Biochemist: The target is a bacteriocin-protection protein from an unclassified Devosia, possibly just one domain of it. Where does our antibody Fv sit?

Structural biologist: On a mostly helical surface mixing charged and aromatic side chains. Every structure here is computed, and each effect reflects a model's assessment of the interface rather than a measurement.

Biochemist: Here is the target: MSTSLASDITEALRSNTAALSTFEGLPPSHKREYLDWIEQAKRDDTRQRRIAGMIERLTRATHGQA

And the starting Fv: VH: QVQLVQSGAEVKKPGSSVKVSCKASGGTSSSISISWVRQAPGQGLEWMGWISSVIEEENYAQKFQGRVIITADESSNTAYMELNSLKSEDTAVYYCAKKQHYYDGGGFGGSTKGLGIWGQGTMVTVSS VL: DIVLTQTPLSLPVSLGDQASISCRSSQSLLFSDGNNYLHWYLQKPGQSPKLLIYKASNRFSGVPDRFSGSGSGTDFTLKISRVEAEDLGVYFCSQSLQNSPITFGAGTKLELK

Predicted complex (target, then binder):
Amino acid sequence: MSTSLASDITEALRSNTAALSTFEGLPPSHKREYLDWIEQAKRDDTRQRRIAGMIERLTRATHGQA
Amino acid sequence: QVQLVQSGAEVKKPGSSVKVSCKASGGTSSSISISWVRQAPGQGLEWMGWISSVIEEENYAQKFQGRVIITADESSNTAYMELNSLKSEDTAVYYCAKKQHYYDGGGFGGSTKGLGIWGQGTMVTVSS
Amino acid sequence: DIVLTQTPLSLPVSLGDQASISCRSSQSLLFSDGNNYLHWYLQKPGQSPKLLIYKASNRFSGVPDRFSGSGSGTDFTLKISRVEAEDLGVYFCSQSLQNSPITFGAGTKLELK
Repeated sequence: MSTSLASDITEALRSNTAALSTFEGLPPSHKREYLDWIEQAKRDDTRQRRIAGMIERLTRATHGQA
Repeated sequence: QVQLVQSGAEVKKPGSSVKVSCKASGGTSSSISISWVRQAPGQGLEWMGWISSVIEEENYAQKFQGRVIITADESSNTAYMELNSLKSEDTAVYYCAKKQHYYDGGGFGGSTKGLGIWGQGTMVTVSS
Repeated sequence: DIVLTQTPLSLPVSLGDQASISCRSSQSLLFSDGNNYLHWYLQKPGQSPKLLIYKASNRFSGVPDRFSGSGSGTDFTLKISRVEAEDLGVYFCSQSLQNSPITFGAGTKLELK
């Protein structure tokens, strides 16, 4: 109801198995932080940069633990 | 149940720098998402900037751009605000604060969007 | 930056009075998710600010029901139905429509006549 993901966010996560796995394991507060950051972008190019930034951070955190 | 505990009061000379710490405790997460807000004696509240260790971004109010550095150390759950080139006008109480997350029945939770959790404040006095 | 204008700046009251504080925004605070990103804080003497109302009308945890917030877009009101001594202090409105900057109104001092 109040928690559906926008389709561009969903597609970005589904296109990156490591990012999706990391995202799903995040605490709800961390997921909300990313979603708020993305949703508050005024321009679509900023929004897309933030989506890509989220994916990068989600995969970098996995590599940082290895 | 998150608490924010700040470092103690400081007395500084003009031209010097101050670094105030803000330690988060009582939460289940090591991430840091902290705003810094100051209040000169008898005056209103002034937002200085914000950091998120989750999205790895910091933002500053234009007034403080170039003089303020906000950082975070996830290993200690501590955020820092450093203000350089101090002037007497920088005499103020400096607060750290954060949004309150709450469970809303969804997988992502909700946020107050307002600052629900505040540190006790750190008095910084700048005098010659 | 989004400017918030509070009126009045000083509000003398007697205990038991109803009090009403206005906050007007230079831009609409209504976001695409249907929420108004306008918040109210109380700062009692010698204390940190405390969140009272978030997103225009939601009482924060532990806030008595004599506090209510209303409004949408650019015009917002905080009401106290029956002022108690513990309600005295300075009330600030604040907006968080975008990540930054957060801005505050100048404050309204609620004080005894």

Numbering is sequential along each chain. H: and L: mark heavy and light chains; unprefixed residues are the target's. Does the variant with H:S111→K and L:N99→Y retain, exceed or fall short of the starting design's predicted binding?

Structural biologist: It falls short. H:S111 in CDR-H3 grazes R32 and D36, while L:N99 in CDR-L3 grazes W37, Q40 and R50. Larger side chains may crowd these spots, but the variant's placement is too uncertain to tell.

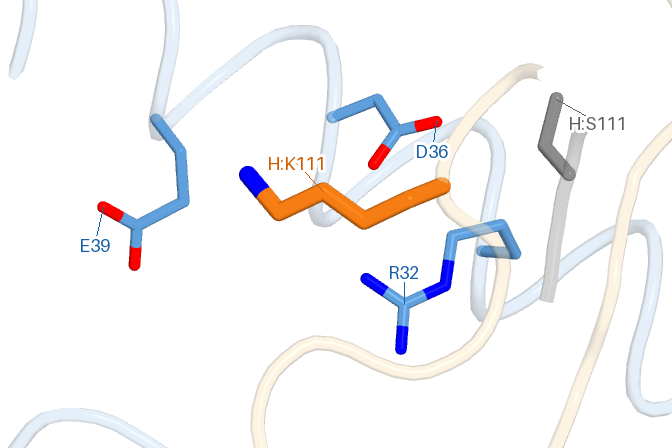
H:S111→K overlaid on the earlier pose near R32, D36 and E39, with the old side chain gray, the new orange and target residues blue. The close-ups each come from a single predicted structure, whose polar contacts are dashed; the text goes by what most predictions agree on, which may be fewer bonds.

Biochemist: Is binding impaired by H:S29→G, H:S33→N and H:I55→M?

Structural biologist: Yes, in the prediction. In CDR-H1, H:S29 skims H30 and H:S33 hydrogen-bonds to E33; in CDR-H2, H:I55 rests against Y34 and W37. No reliable pose emerges, so the cause stays open.

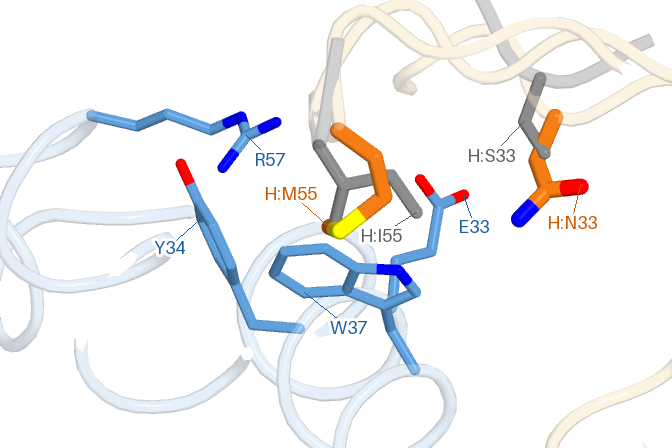
H:I55→M and H:S33→N beside E33, Y34, W37 and R57.

Biochemist: Do H:G107→P and L:L97→F reduce affinity?

Structural biologist: Yes, predicted affinity drops sharply. H:G107 brushes T3, P28 and K31, and L:L97 brushes Q40. Proline might block a bend CDR-H3 needs, though the new arrangement is unresolved.

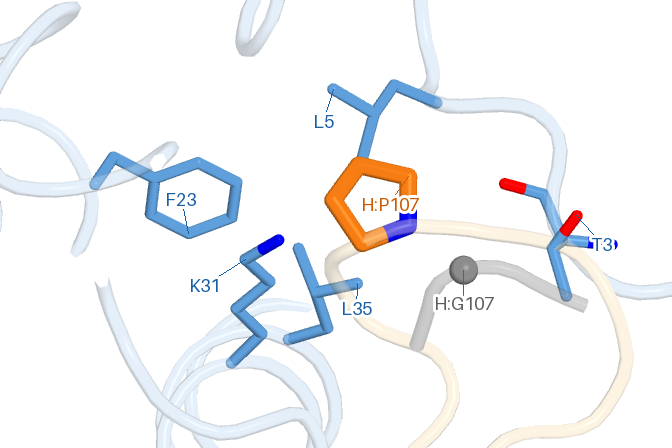
H:G107→P overlaid on the earlier pose near T3, L5, F23 and K31.

Biochemist: Consider H:S33→P with H:S111→A. Does that raise, lower or preserve binding?

Structural biologist: It lowers modelled binding greatly, leaving no trustworthy pose. Both swaps remove hydroxyls; I suspect the one H:S33 offers E33 matters more, since H:S111 makes only glancing contact.

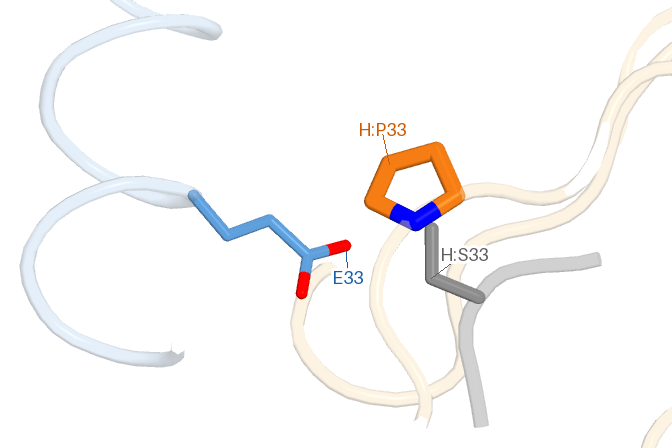
H:S33→P beside E33.

Biochemist: How do H:I55→D and H:E57→W compare with the baseline, still our starting design?

Structural biologist: Predicted binding falls short. The model cannot place this variant firmly, but aspartate seems ill suited to the aromatic Y34 and W37, and tryptophan cannot mimic the carboxylate that hydrogen-bonds to W37.

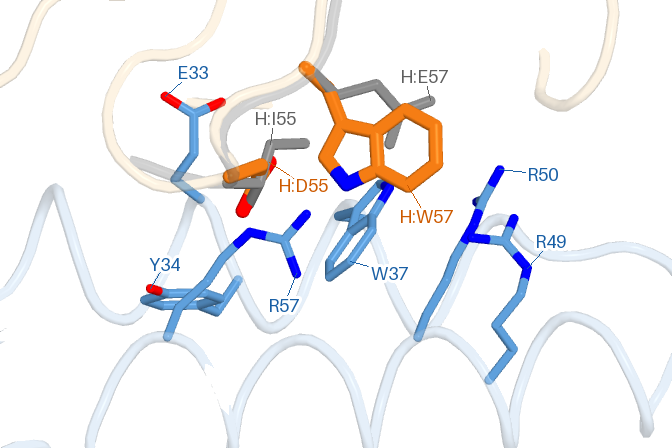
H:I55→D and H:E57→W overlaid on the earlier pose near Y34, W37 and R57.

Biochemist: Do H:Q100→G, H:G109→S and H:G110→R impair binding?

Structural biologist: Not at all; it's predicted to be greatly enhanced, making this the baseline. H:G109 reaches R32 through its backbone, whereas serine both hydrogen-bonds and packs there. Arginine turns the idle H:110 into a partner for the S4 backbone and forms a salt bridge with E39. H:100 has no steady contact either way. The added polar links plausibly outweigh losses elsewhere, including H:E57's bond to W37.

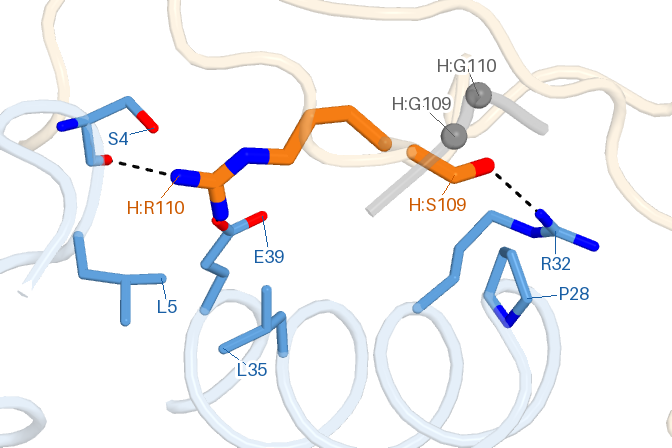
H:G110→R and H:G109→S near S4, R32, L35 and E39.

Biochemist: Is affinity reduced by H:E57→M and H:R110→F?

Structural biologist: Yes, computed affinity decreases. Methionine lies against W37, as the baseline's glutamate does. Phenylalanine, lacking arginine's charge and donors, merely skims S4 and R32; the lost links to S4 and E39 are the likelier cause.

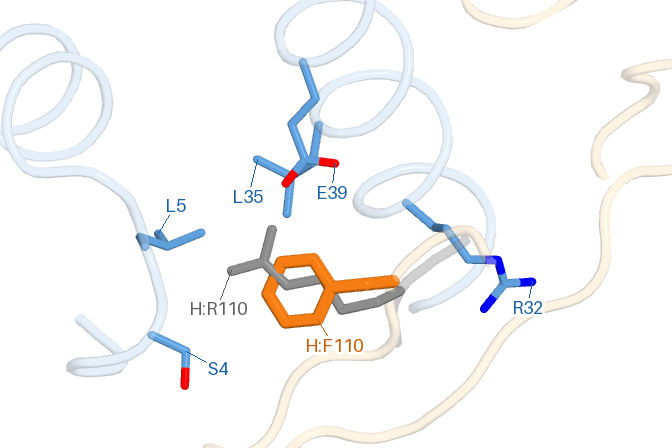
H:R110→F near S4, R32, L35 and E39.

Biochemist: Take H:S31→Q and H:T112→I. Is binding raised, lowered or preserved?

Structural biologist: Raised, the model says, and both carry forward. H:31 gives up its packing on H30, and H:112 has no steady contact before or after. However, H:I32 now settles against S29, H30 and E33, suggesting an indirect benefit through loop shape. The gain comes despite H:R110 losing its E39 salt bridge.

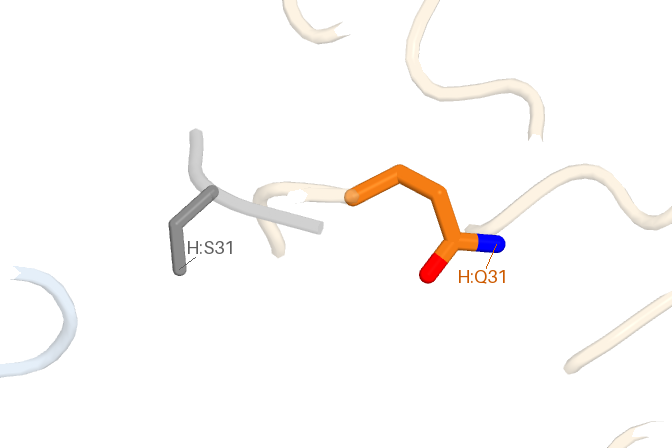
H:S31→Q with the old binder overlaid on the new pose and no target residue close enough to draw.

Biochemist: Where do H:S52→I, H:D104→Y and H:S109→G leave us?

Structural biologist: Far short of the baseline's predicted binding, without a dependable pose. The original residues hydrogen-bond to E33, S4 and R32 respectively, so this variant replaces several polar partners at once.

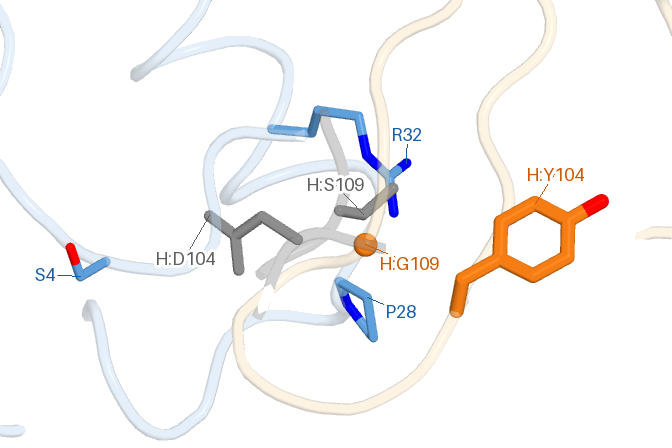
H:S109→G and H:D104→Y near S4, P28 and R32.

Biochemist: Does binding suffer with H:D104→G, H:S109→Y and L:F31→H?

Structural biologist: Yes, severely in the model. Glycine and tyrosine lose their predecessors' hydrogen bonds to S4 and R32. In CDR-L1, histidine trades packing on Q40 and K42 for hydrogen bonds to the E39 and A41 backbone, apparently without compensating.

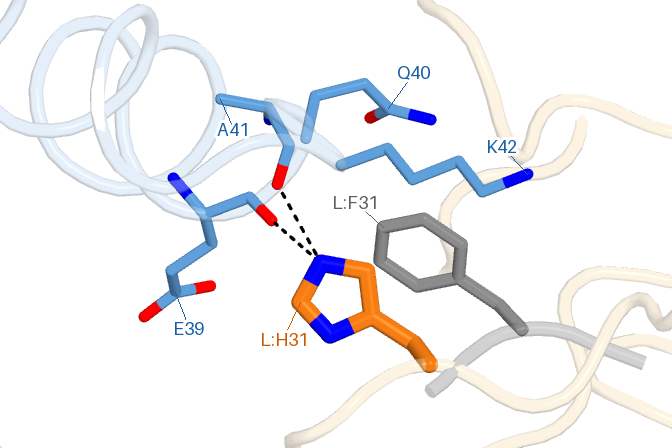
L:F31→H beside E39, Q40, A41 and K42.

Biochemist: Do H:S53→T, H:F108→Y and H:G114→A cost affinity?

Structural biologist: No, predicted affinity increases, and this becomes the baseline. Tyrosine keeps phenylalanine's packing on S2, L5, K31 and L35, loses F23, and hydrogen-bonds to E24. A hydroxyl suits that acidic neighbour, although the other swaps, at positions without steady contacts, could also contribute.

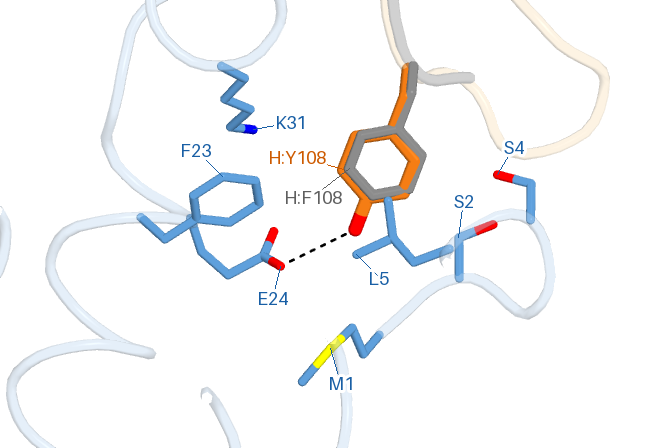
H:F108→Y among S2, L5, F23, E24 and K31.

Biochemist: Consider H:K99→P and H:K113→A. Which way does binding move?

Structural biologist: Steeply down in the prediction, and the pose becomes uncertain. H:K99 forms a salt bridge with D36, while H:K113 by now only brushes D36 and Q40. Removing both positive charges probably leaves D36 poorly matched.

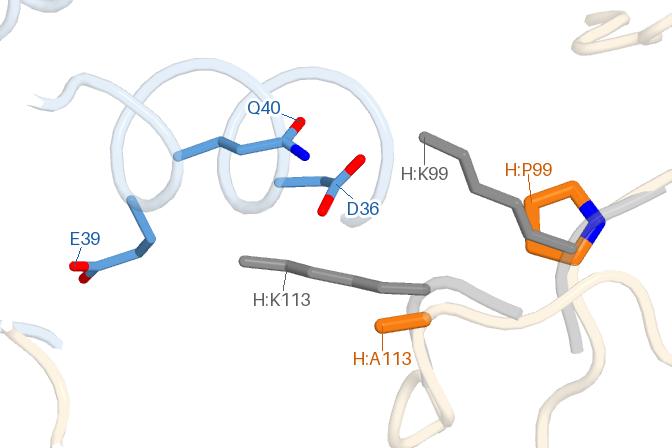
H:K113→A and H:K99→P overlaid on the earlier pose near D36, E39 and Q40.

Biochemist: Does the variant with H:W50→L, H:I55→L and H:G106→Y match the baseline?

Structural biologist: Its modelled binding falls short. H:50 loses a faint touch on E33, H:L55 keeps isoleucine's contacts, and H:Y106 adds packing on T3 and S4. Meanwhile H:I32 loses its contacts, which may explain the decline.

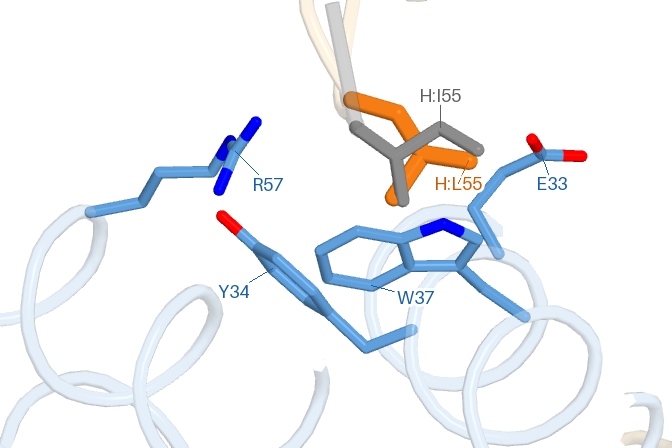
H:I55→L beside E33, Y34, W37 and R57.

Biochemist: Is binding impaired by H:S30→L and L:Q98→W?

Structural biologist: Yes, as computed. H:30 loses its slight contact with H30, while tryptophan lies against A41 and K42, where glutamine just skims Q40 and K42. These contacts don't explain the drop.

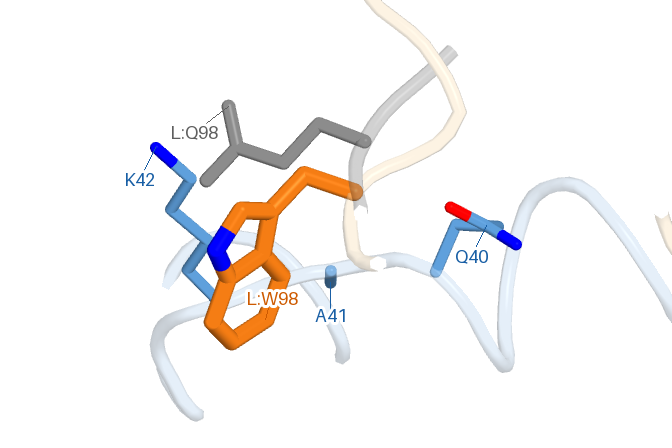
L:Q98→W beside Q40, A41 and K42.

Biochemist: Do H:S109→Q, H:R110→P and L:F31→Y reduce affinity?

Structural biologist: Yes, predicted affinity plunges, and no convincing pose appears. Glutamine may be too long for serine's place by P28 and R32, and proline cannot donate a hydrogen bond to S4. Tyrosine's effect beside Q40 and K42 can't be separated out.

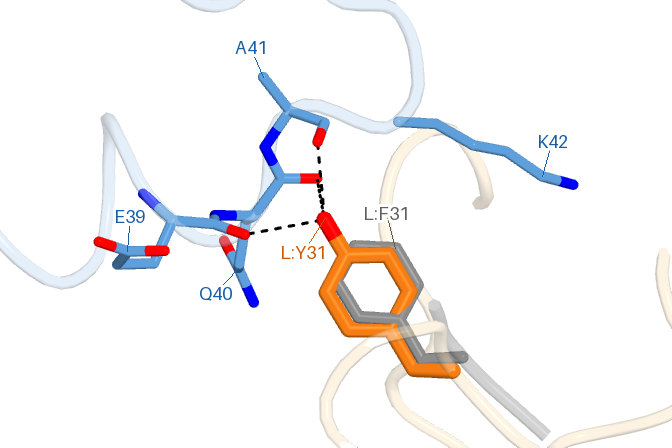
L:F31→Y beside E39, Q40, A41 and K42.

Biochemist: Take H:I55→V with H:S109→G. Is binding raised, lowered or preserved?

Structural biologist: Greatly lowered, by prediction. Valine keeps the Y34, W37 and R57 contacts and adds E33. Glycine loses serine's packing on P28 and hydrogen bond to R32, and H:I32 disengages again. Those losses seem the likelier explanation.

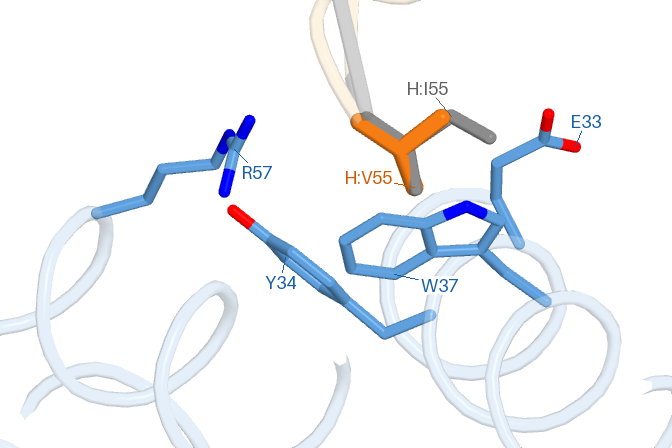
H:I55→V beside E33, Y34, W37 and R57.

Biochemist: Which design comes out best?

Structural biologist: The one combining H:S31→Q, H:S53→T, H:Q100→G, H:F108→Y, H:G109→S, H:G110→R, H:T112→I and H:G114→A. It has a confidently modelled interface and far better predicted binding than the start.

Its sequence: VH: QVQLVQSGAEVKKPGSSVKVSCKASGGTSSQISISWVRQAPGQGLEWMGWISTVIEEENYAQKFQGRVIITADESSNTAYMELNSLKSEDTAVYYCAKKGHYYDGGGYSRSIKALGIWGQGTMVTVSS VL: DIVLTQTPLSLPVSLGDQASISCRSSQSLLFSDGNNYLHWYLQKPGQSPKLLIYKASNRFSGVPDRFSGSGSGTDFTLKISRVEAEDLGVYFCSQSLQNSPITFGAGTKLELK

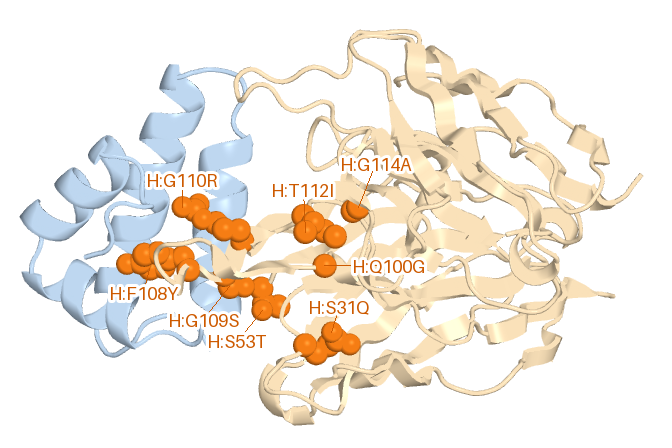
The final complex, with the target pale blue, the binder pale orange and changed side chains as orange spheres.

Biochemist: So what does this target want?

Structural biologist: In CDR-H3, the predictions favor an aromatic with a hydroxyl at H:108 for L5, L35 and E24, a small polar residue at H:109 for R32, and arginine at H:110 for the S4 backbone. They also favor keeping H:K99 opposite D36 and H:D104 beside S4.

Elsewhere, they favor serines at H:33 and H:52 for E33, hydrophobic packing from H:I32 on H30 and from H:V54 and H:I55 on Y34, acidic H:E56 facing R57 and R60, and L:F31 against Q40 and K42.

They argue against prolines at these contacts, stripping polar partners, and adding bulk merely to gain contact. Since the swaps always come in groups, each residue's role remains an inference.